Changes to a minibinder against a putative ester cyclase

The target was a putative ester cyclase from Cyanophyceae, or possibly one domain of it.

Target sequence: MNNPGNKQIVMRFYEAFNDRNLDKLDRVLQSGWMIHPQLPGQGSALQKYKPIAAAFLAAFPDLQFKIEGTIAEDDTVAVRATIVGTQRGKWLGVAPTGQRIQIVAHDFHRIEAGQIAESWHLEDWLLGMQQMKATI

Starting binder: GEEDEKLIEFILQNPQITNELLFAYGFYVDNKDDEDAEEYEKAYEKTVREAKKDYKEANGDDDDDEELTDEEAEEFMKIFIEALKELLR

Predicted structure:
Amino acid sequence: MNNPGNKQIVMRFYEAFNDRNLDKLDRVLQSGWMIHPQLPGQGSALQKYKPIAAAFLAAFPDLQFKIEGTIAEDDTVAVRATIVGTQRGKWLGVAPTGQRIQIVAHDFHRIEAGQIAESWHLEDWLLGMQQMKATI
Amino acid sequence: GEEDEKLIEFILQNPQITNELLFAYGFYVDNKDDEDAEEYEKAYEKTVREAKKDYKEANGDDDDDEELTDEEAEEFMKIFIEALKELLR
């Protein structure tokens, strides 16, 4: 029921962003990792995700995931997080405004064989766009 | 139209669908001068079509095979962006 090892595996996902070392994702995510919502294009989810994650880190060089809470049961870990950062690059069609963001991120991760096999995420980017003062 | 406004309201009350459209739109805009531009535009159009399908399913519509034409999807994309601009004012 409570599986502390699964929580640590999931925390490594966020550490990749906080440490700005996305190569860590290669060990954390399974080769067949599934992300929801699905990403467009050809190739594996990880291949499609890494350029997006890199653009995210470039847009917010001080980006941090602040982990507010985790719950683990069976093979699933739920994460309540806050994303904070200052916009220094383009993101979601918004030119950099120098504004700070602080938005909620709620994620679920399914663990299989010591790696994340499947993830569901929801982030409040409508609020994020308001905080960036988007003029689209 | 009135049907478009109802679909937009449905989308905006569903944060996951809203986020999918924001990301699909953002990737399209950010990459529209790139060699992959057509792929991102198609992904945005697909996301719009999926949102309409979810809306029809939520309303119990039996005609679930009707798809937007390319022109209808493009028009809705513009309408959604105008609605988003209004929310962000």

All structures and all shifts in binding described here came from prediction, not experiment.

The first mutant of the binder, F23I, V29P and D30N, ranked far worse than the starting design, which served as the reference. No reliable complex emerged. In the reference, all three sat in helix 2: F23 lay against target W91, L92 and W125, V29 touched target G93, and D30 hydrogen-bonded to target K90 and G93. Proline may have disrupted the helix, though its effect was not isolated.

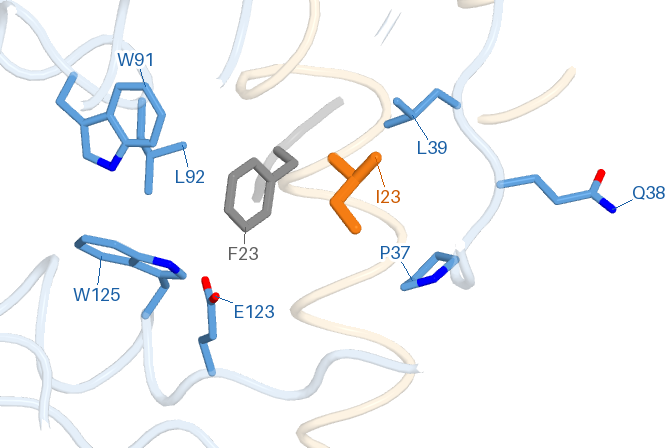
F23I near target W91, L92 and W125, with the old side chain gray, the new one orange and target residues blue. The close-ups each come from a single predicted structure, whose polar contacts are dashed; a bond that most other predictions lack is treated as absent in the text.

L22Y with V29H ranked far lower and gave no dependable binding mode. Binder L22 had nestled against target W125, L126 and M129. A larger, hydroxyl-bearing ring might fit that greasy patch poorly, or histidine might crowd the target at G93.

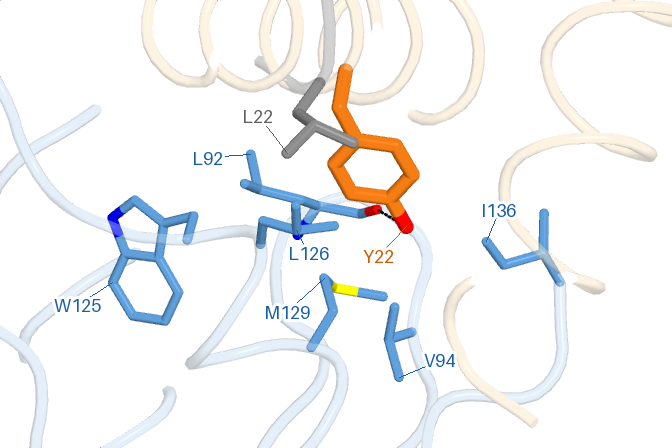
L22Y beside target W125, L126 and M129.

Q16E with F27I ranked about level with the reference. In helix 2, E16 settled against target L122, and I27 met target L92 where F27 had met I52. Binder N19 moved its hydrogen bond from the target backbone at E123 to L126. A smaller hydrophobe at 27 seemed workable.

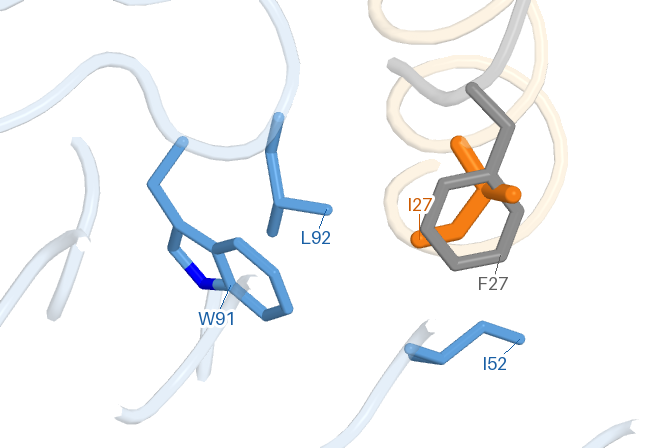
F27I with target I52, W91 and L92.

V29S and A43V together ranked far worse, and the complex could not be modelled with confidence. Binder A43, in helix 3, had rested on target P40. Branched valine may need too much room there, and both new residues are modest helix formers.

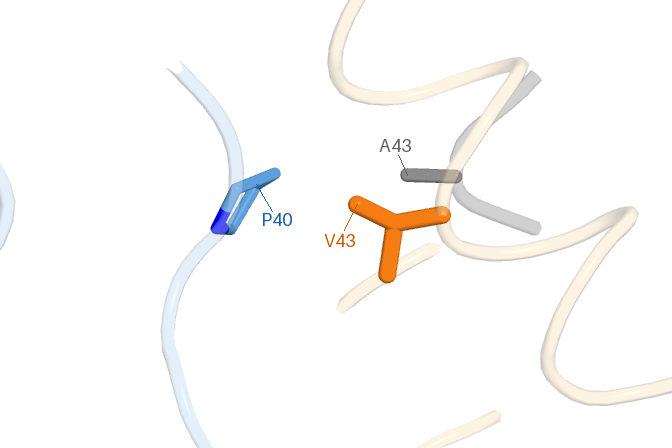
A43V next to target P40.

D4Y with E39D left the ranking essentially unchanged. Binder position 4, in helix 1, made no lasting contact either way. In helix 3, E39 had touched target G41 and hydrogen-bonded to its backbone. The shorter aspartate lost both interactions, suggesting that they were dispensable.

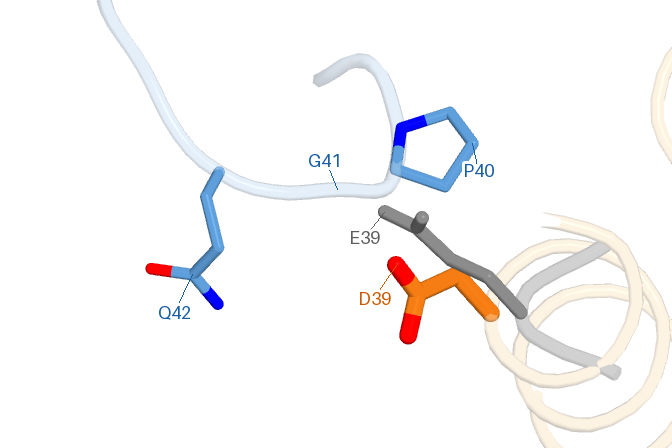
E39D near target P40, G41 and Q42.

P15I, D30F and E39L ranked far lower as a set, leaving the binder's placement uncertain. Binder P15, in helix 2, had leaned on target L122. Phenylalanine at 30 cannot hydrogen-bond through its side chain as aspartate did, a plausible cost, although the other changes may have contributed.

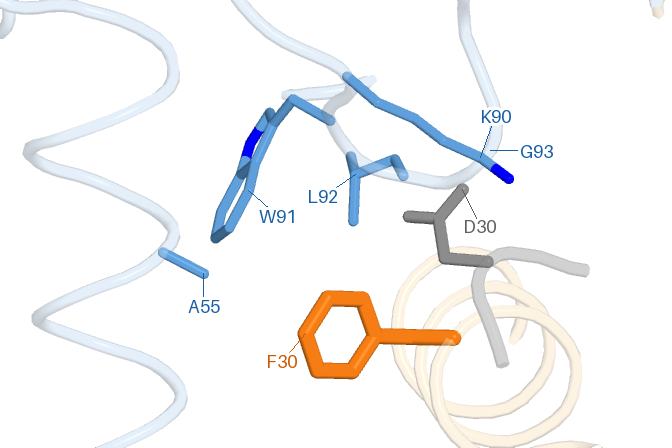
D30F beside target K90, W91, L92 and G93.

Y25F with L84F ranked far worse and yielded no trustworthy complex. Binder Y25, in helix 2, had no persistent target contact, while L84, in helix 4, lay against target I136. A ring at 84 may have been too bulky, or the lost hydroxyl may have mattered within the binder.

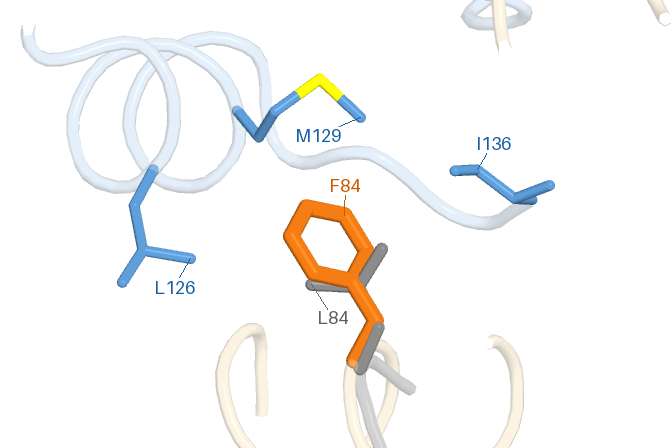
L84F with target L126, M129 and I136.

The mutant carrying P15A, N19I and A43V ranked far below the reference, with no convincing docked structure. The changes altered the binder residues facing target L122, E123 and P40. Isoleucine cannot supply the side-chain hydrogen bond of N19, and A43V again raised the possibility of crowding.

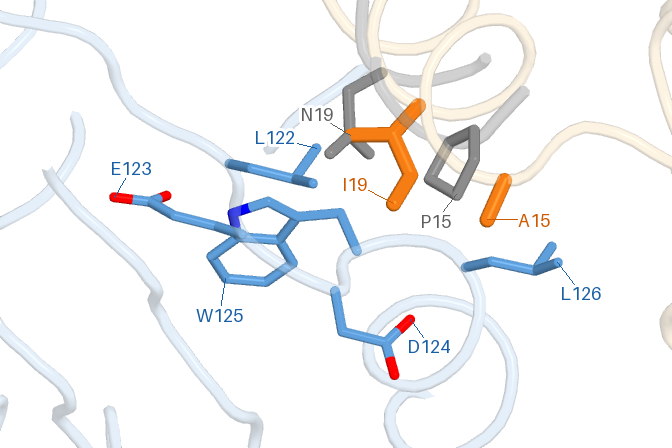
N19I and P15A along target L122 to L126.

E20V, Y25H and D30E were together predicted to weaken binding. In helix 2, V20 kept the contact with target P37 and H25 stayed clear of the target. E30 still touched target K90 but lost the hydrogen bonds to K90 and G93. Since the charge was preserved, the shorter reach of aspartate probably mattered.

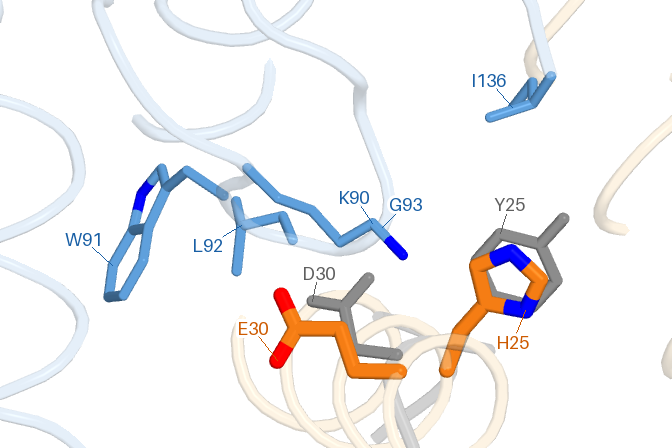
D30E and Y25H with target K90 to G93 and I136.

N19S with V29L ranked lower. The short serine lost the hydrogen bond to target E123 and only grazed the surface. L29 still met target G93, but binder F23 lost target W91 while F27 gained L92, hinting that helix 2 had shifted.

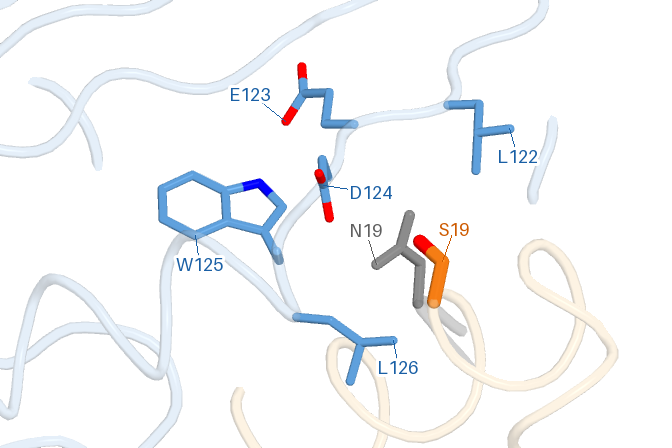
N19S alongside target L122 to L126.

L22P with L87E ranked worse. P22 kept the leucine's partners, and E87, in helix 4, gained a contact with target L126 and a backbone hydrogen bond to Q130. However, binder N19 lost its bond to target E123, F23 left W91, and D30 no longer lay against K90. Proline may have distorted helix 2.

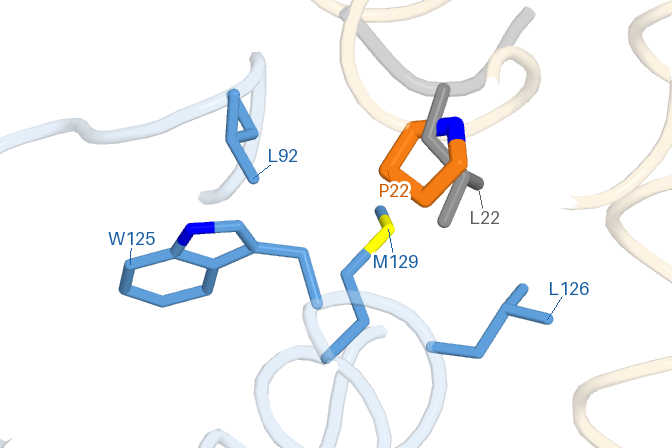
L22P against target L92, W125, L126 and M129.

N19D with D30N was predicted to weaken binding. D19 touched target L122 but no longer bonded to E123, and N30 only brushed the target loop at K90 to G93. The swaps probably reversed a useful pattern: asparagine can donate to a backbone carbonyl, while charged aspartate is a strong acceptor for backbone NH groups.

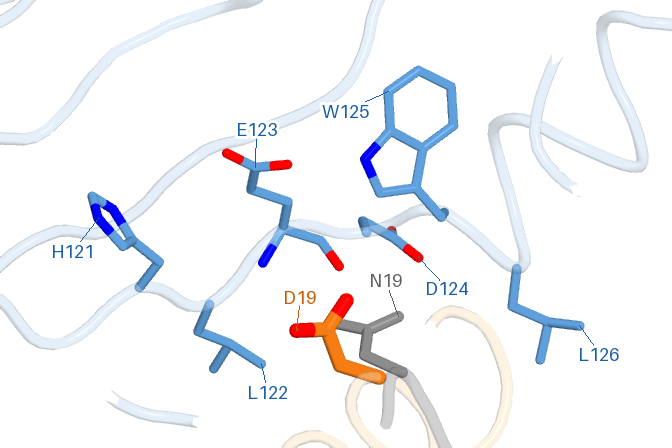
N19D near target H121 to L126.

E20L with D30N ranked far lower, and no binding arrangement was credible. Binder E20 had lain against target P37, and leucine removed its charge. D30N again took the carboxylate from beside target G93, making it a recurring suspect, though never a lone change.

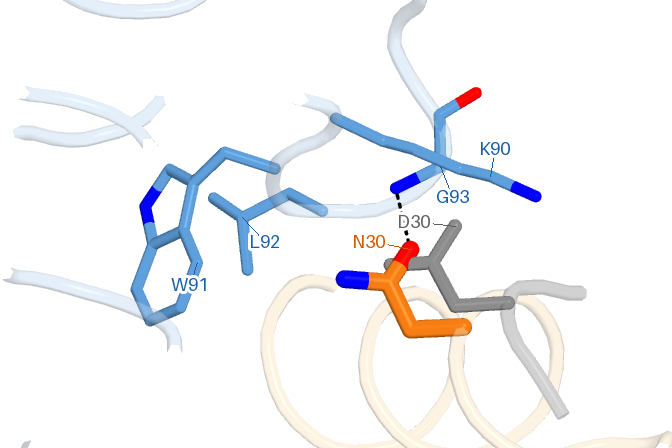
D30N with target K90, W91, L92 and G93.

N19S with V29Q ranked worse. Serine again fell short of target E123, and Q29 merely skimmed target K90 and G93. Glycine leaves the target backbone exposed, which compact valine may cover best, but the shared N19S could equally explain this result and the one with V29L.

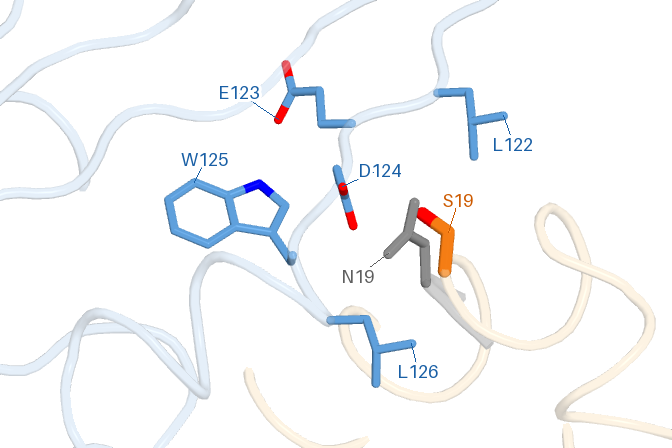
N19S near target L122, E123 and D124.

F27A with L88I ranked lower. In helix 4, I88 kept the leucine's contacts with target M129 and Q130, whereas A27 lost target I52 and found no replacement. Given that isoleucine had been tolerated at 27, alanine was probably too small.

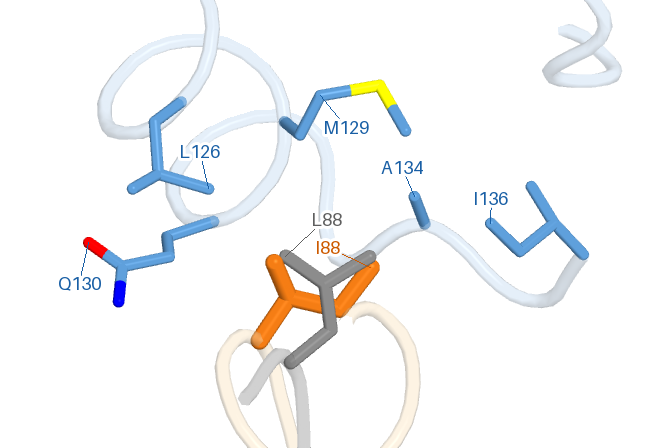
L88I beside target M129, Q130 and I136.

Q16E, F23L and K85R together ranked much like the reference. E16 hardly reached the target. L23 kept target L92 and W125 but lost W91, while binder F27 and D30 picked up L92, perhaps compensating. R85, in helix 4, gave up the lysine's hold on target I136. The bond from binder N19 to target E123 also vanished, so it seemed not to be essential.

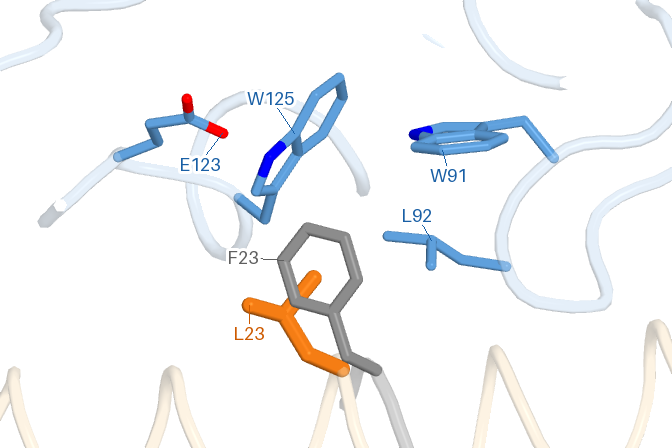
F23L with target W91, L92 and W125.

Q16E, K56L and R89K ranked better, and this mutant became the reference. E16 rested against target P37, which glutamine had only brushed. Neither position 56, in helix 3, nor 89, at the binder's end, held a steady target contact before or after. Q16E had also appeared in mutants that ranked level, so it could not be credited alone.

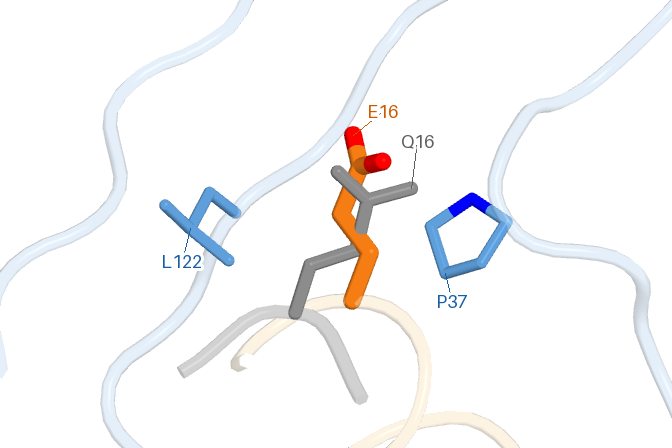
Q16E near target P37 and L122.

Adding E57R and D65N was predicted to strengthen binding, making this mutant the reference. Neither position, in helix 3 and a loop respectively, engaged the target with either side chain, and binder L22 lost target L126. The contacts did not explain the gain. Easing charge repulsion within this very acidic binder was one possibility.

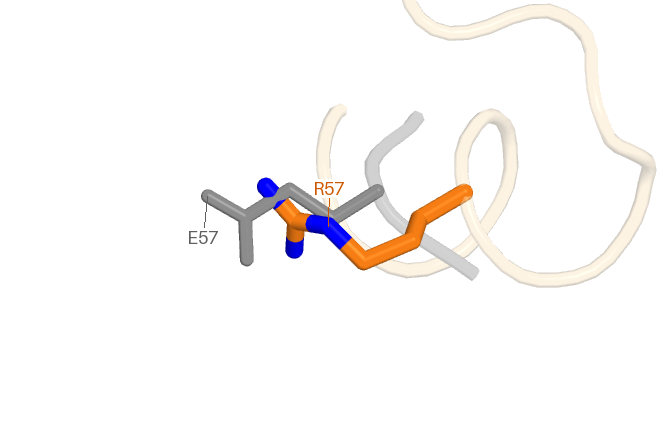
E57R, with no target residue close enough to be drawn.

The best design thus carried Q16E, K56L, E57R, D65N and R89K. It ranked far above the start, with a confidently predicted interface.

Final binder: GEEDEKLIEFILQNPEITNELLFAYGFYVDNKDDEDAEEYEKAYEKTVREAKKDYLRANGDDDDNEELTDEEAEEFMKIFIEALKELLK

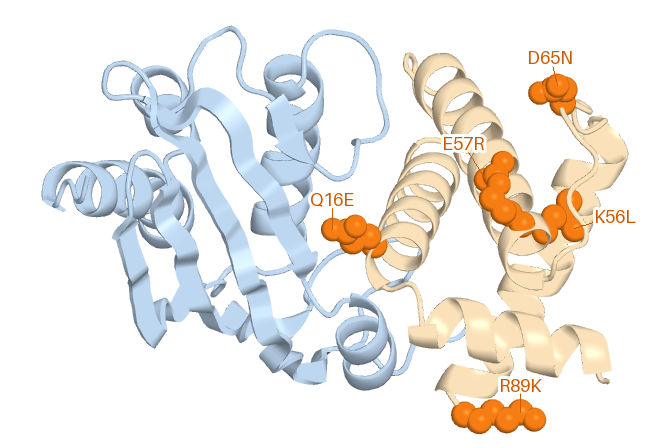
The final complex, with the target pale blue, the binder pale orange and side chains that differ from the start as orange spheres.

The predictions favored a hydrophobic face on binder helix 2. L22 met target W125 and M129, while F23 and F27 ended up spanning target P40, I52, W91 and L92. Leucine at 23 and isoleucine at 27 were tolerated in combination with other changes. Around this face, the favored residues were compact V29 against target G93, short, acidic D30 bonding to the target loop at K90 to G93, and N19 bonding to target E123. Binder P15 and E20 covered target L122 and P37, and small A43 sat on target P40. In helix 4, aliphatic I81, L84 and L88 covered target I136, M129 and Q130.

Because changes always came in groups, the cautions are inferences. The predictions argued against replacing binder N19, V29 or D30, adding proline within helix 2, shrinking 27 to alanine, or adding bulk at 22, 43 or 84. They favored keeping the central interface intact and varying residues at its rim or away from it.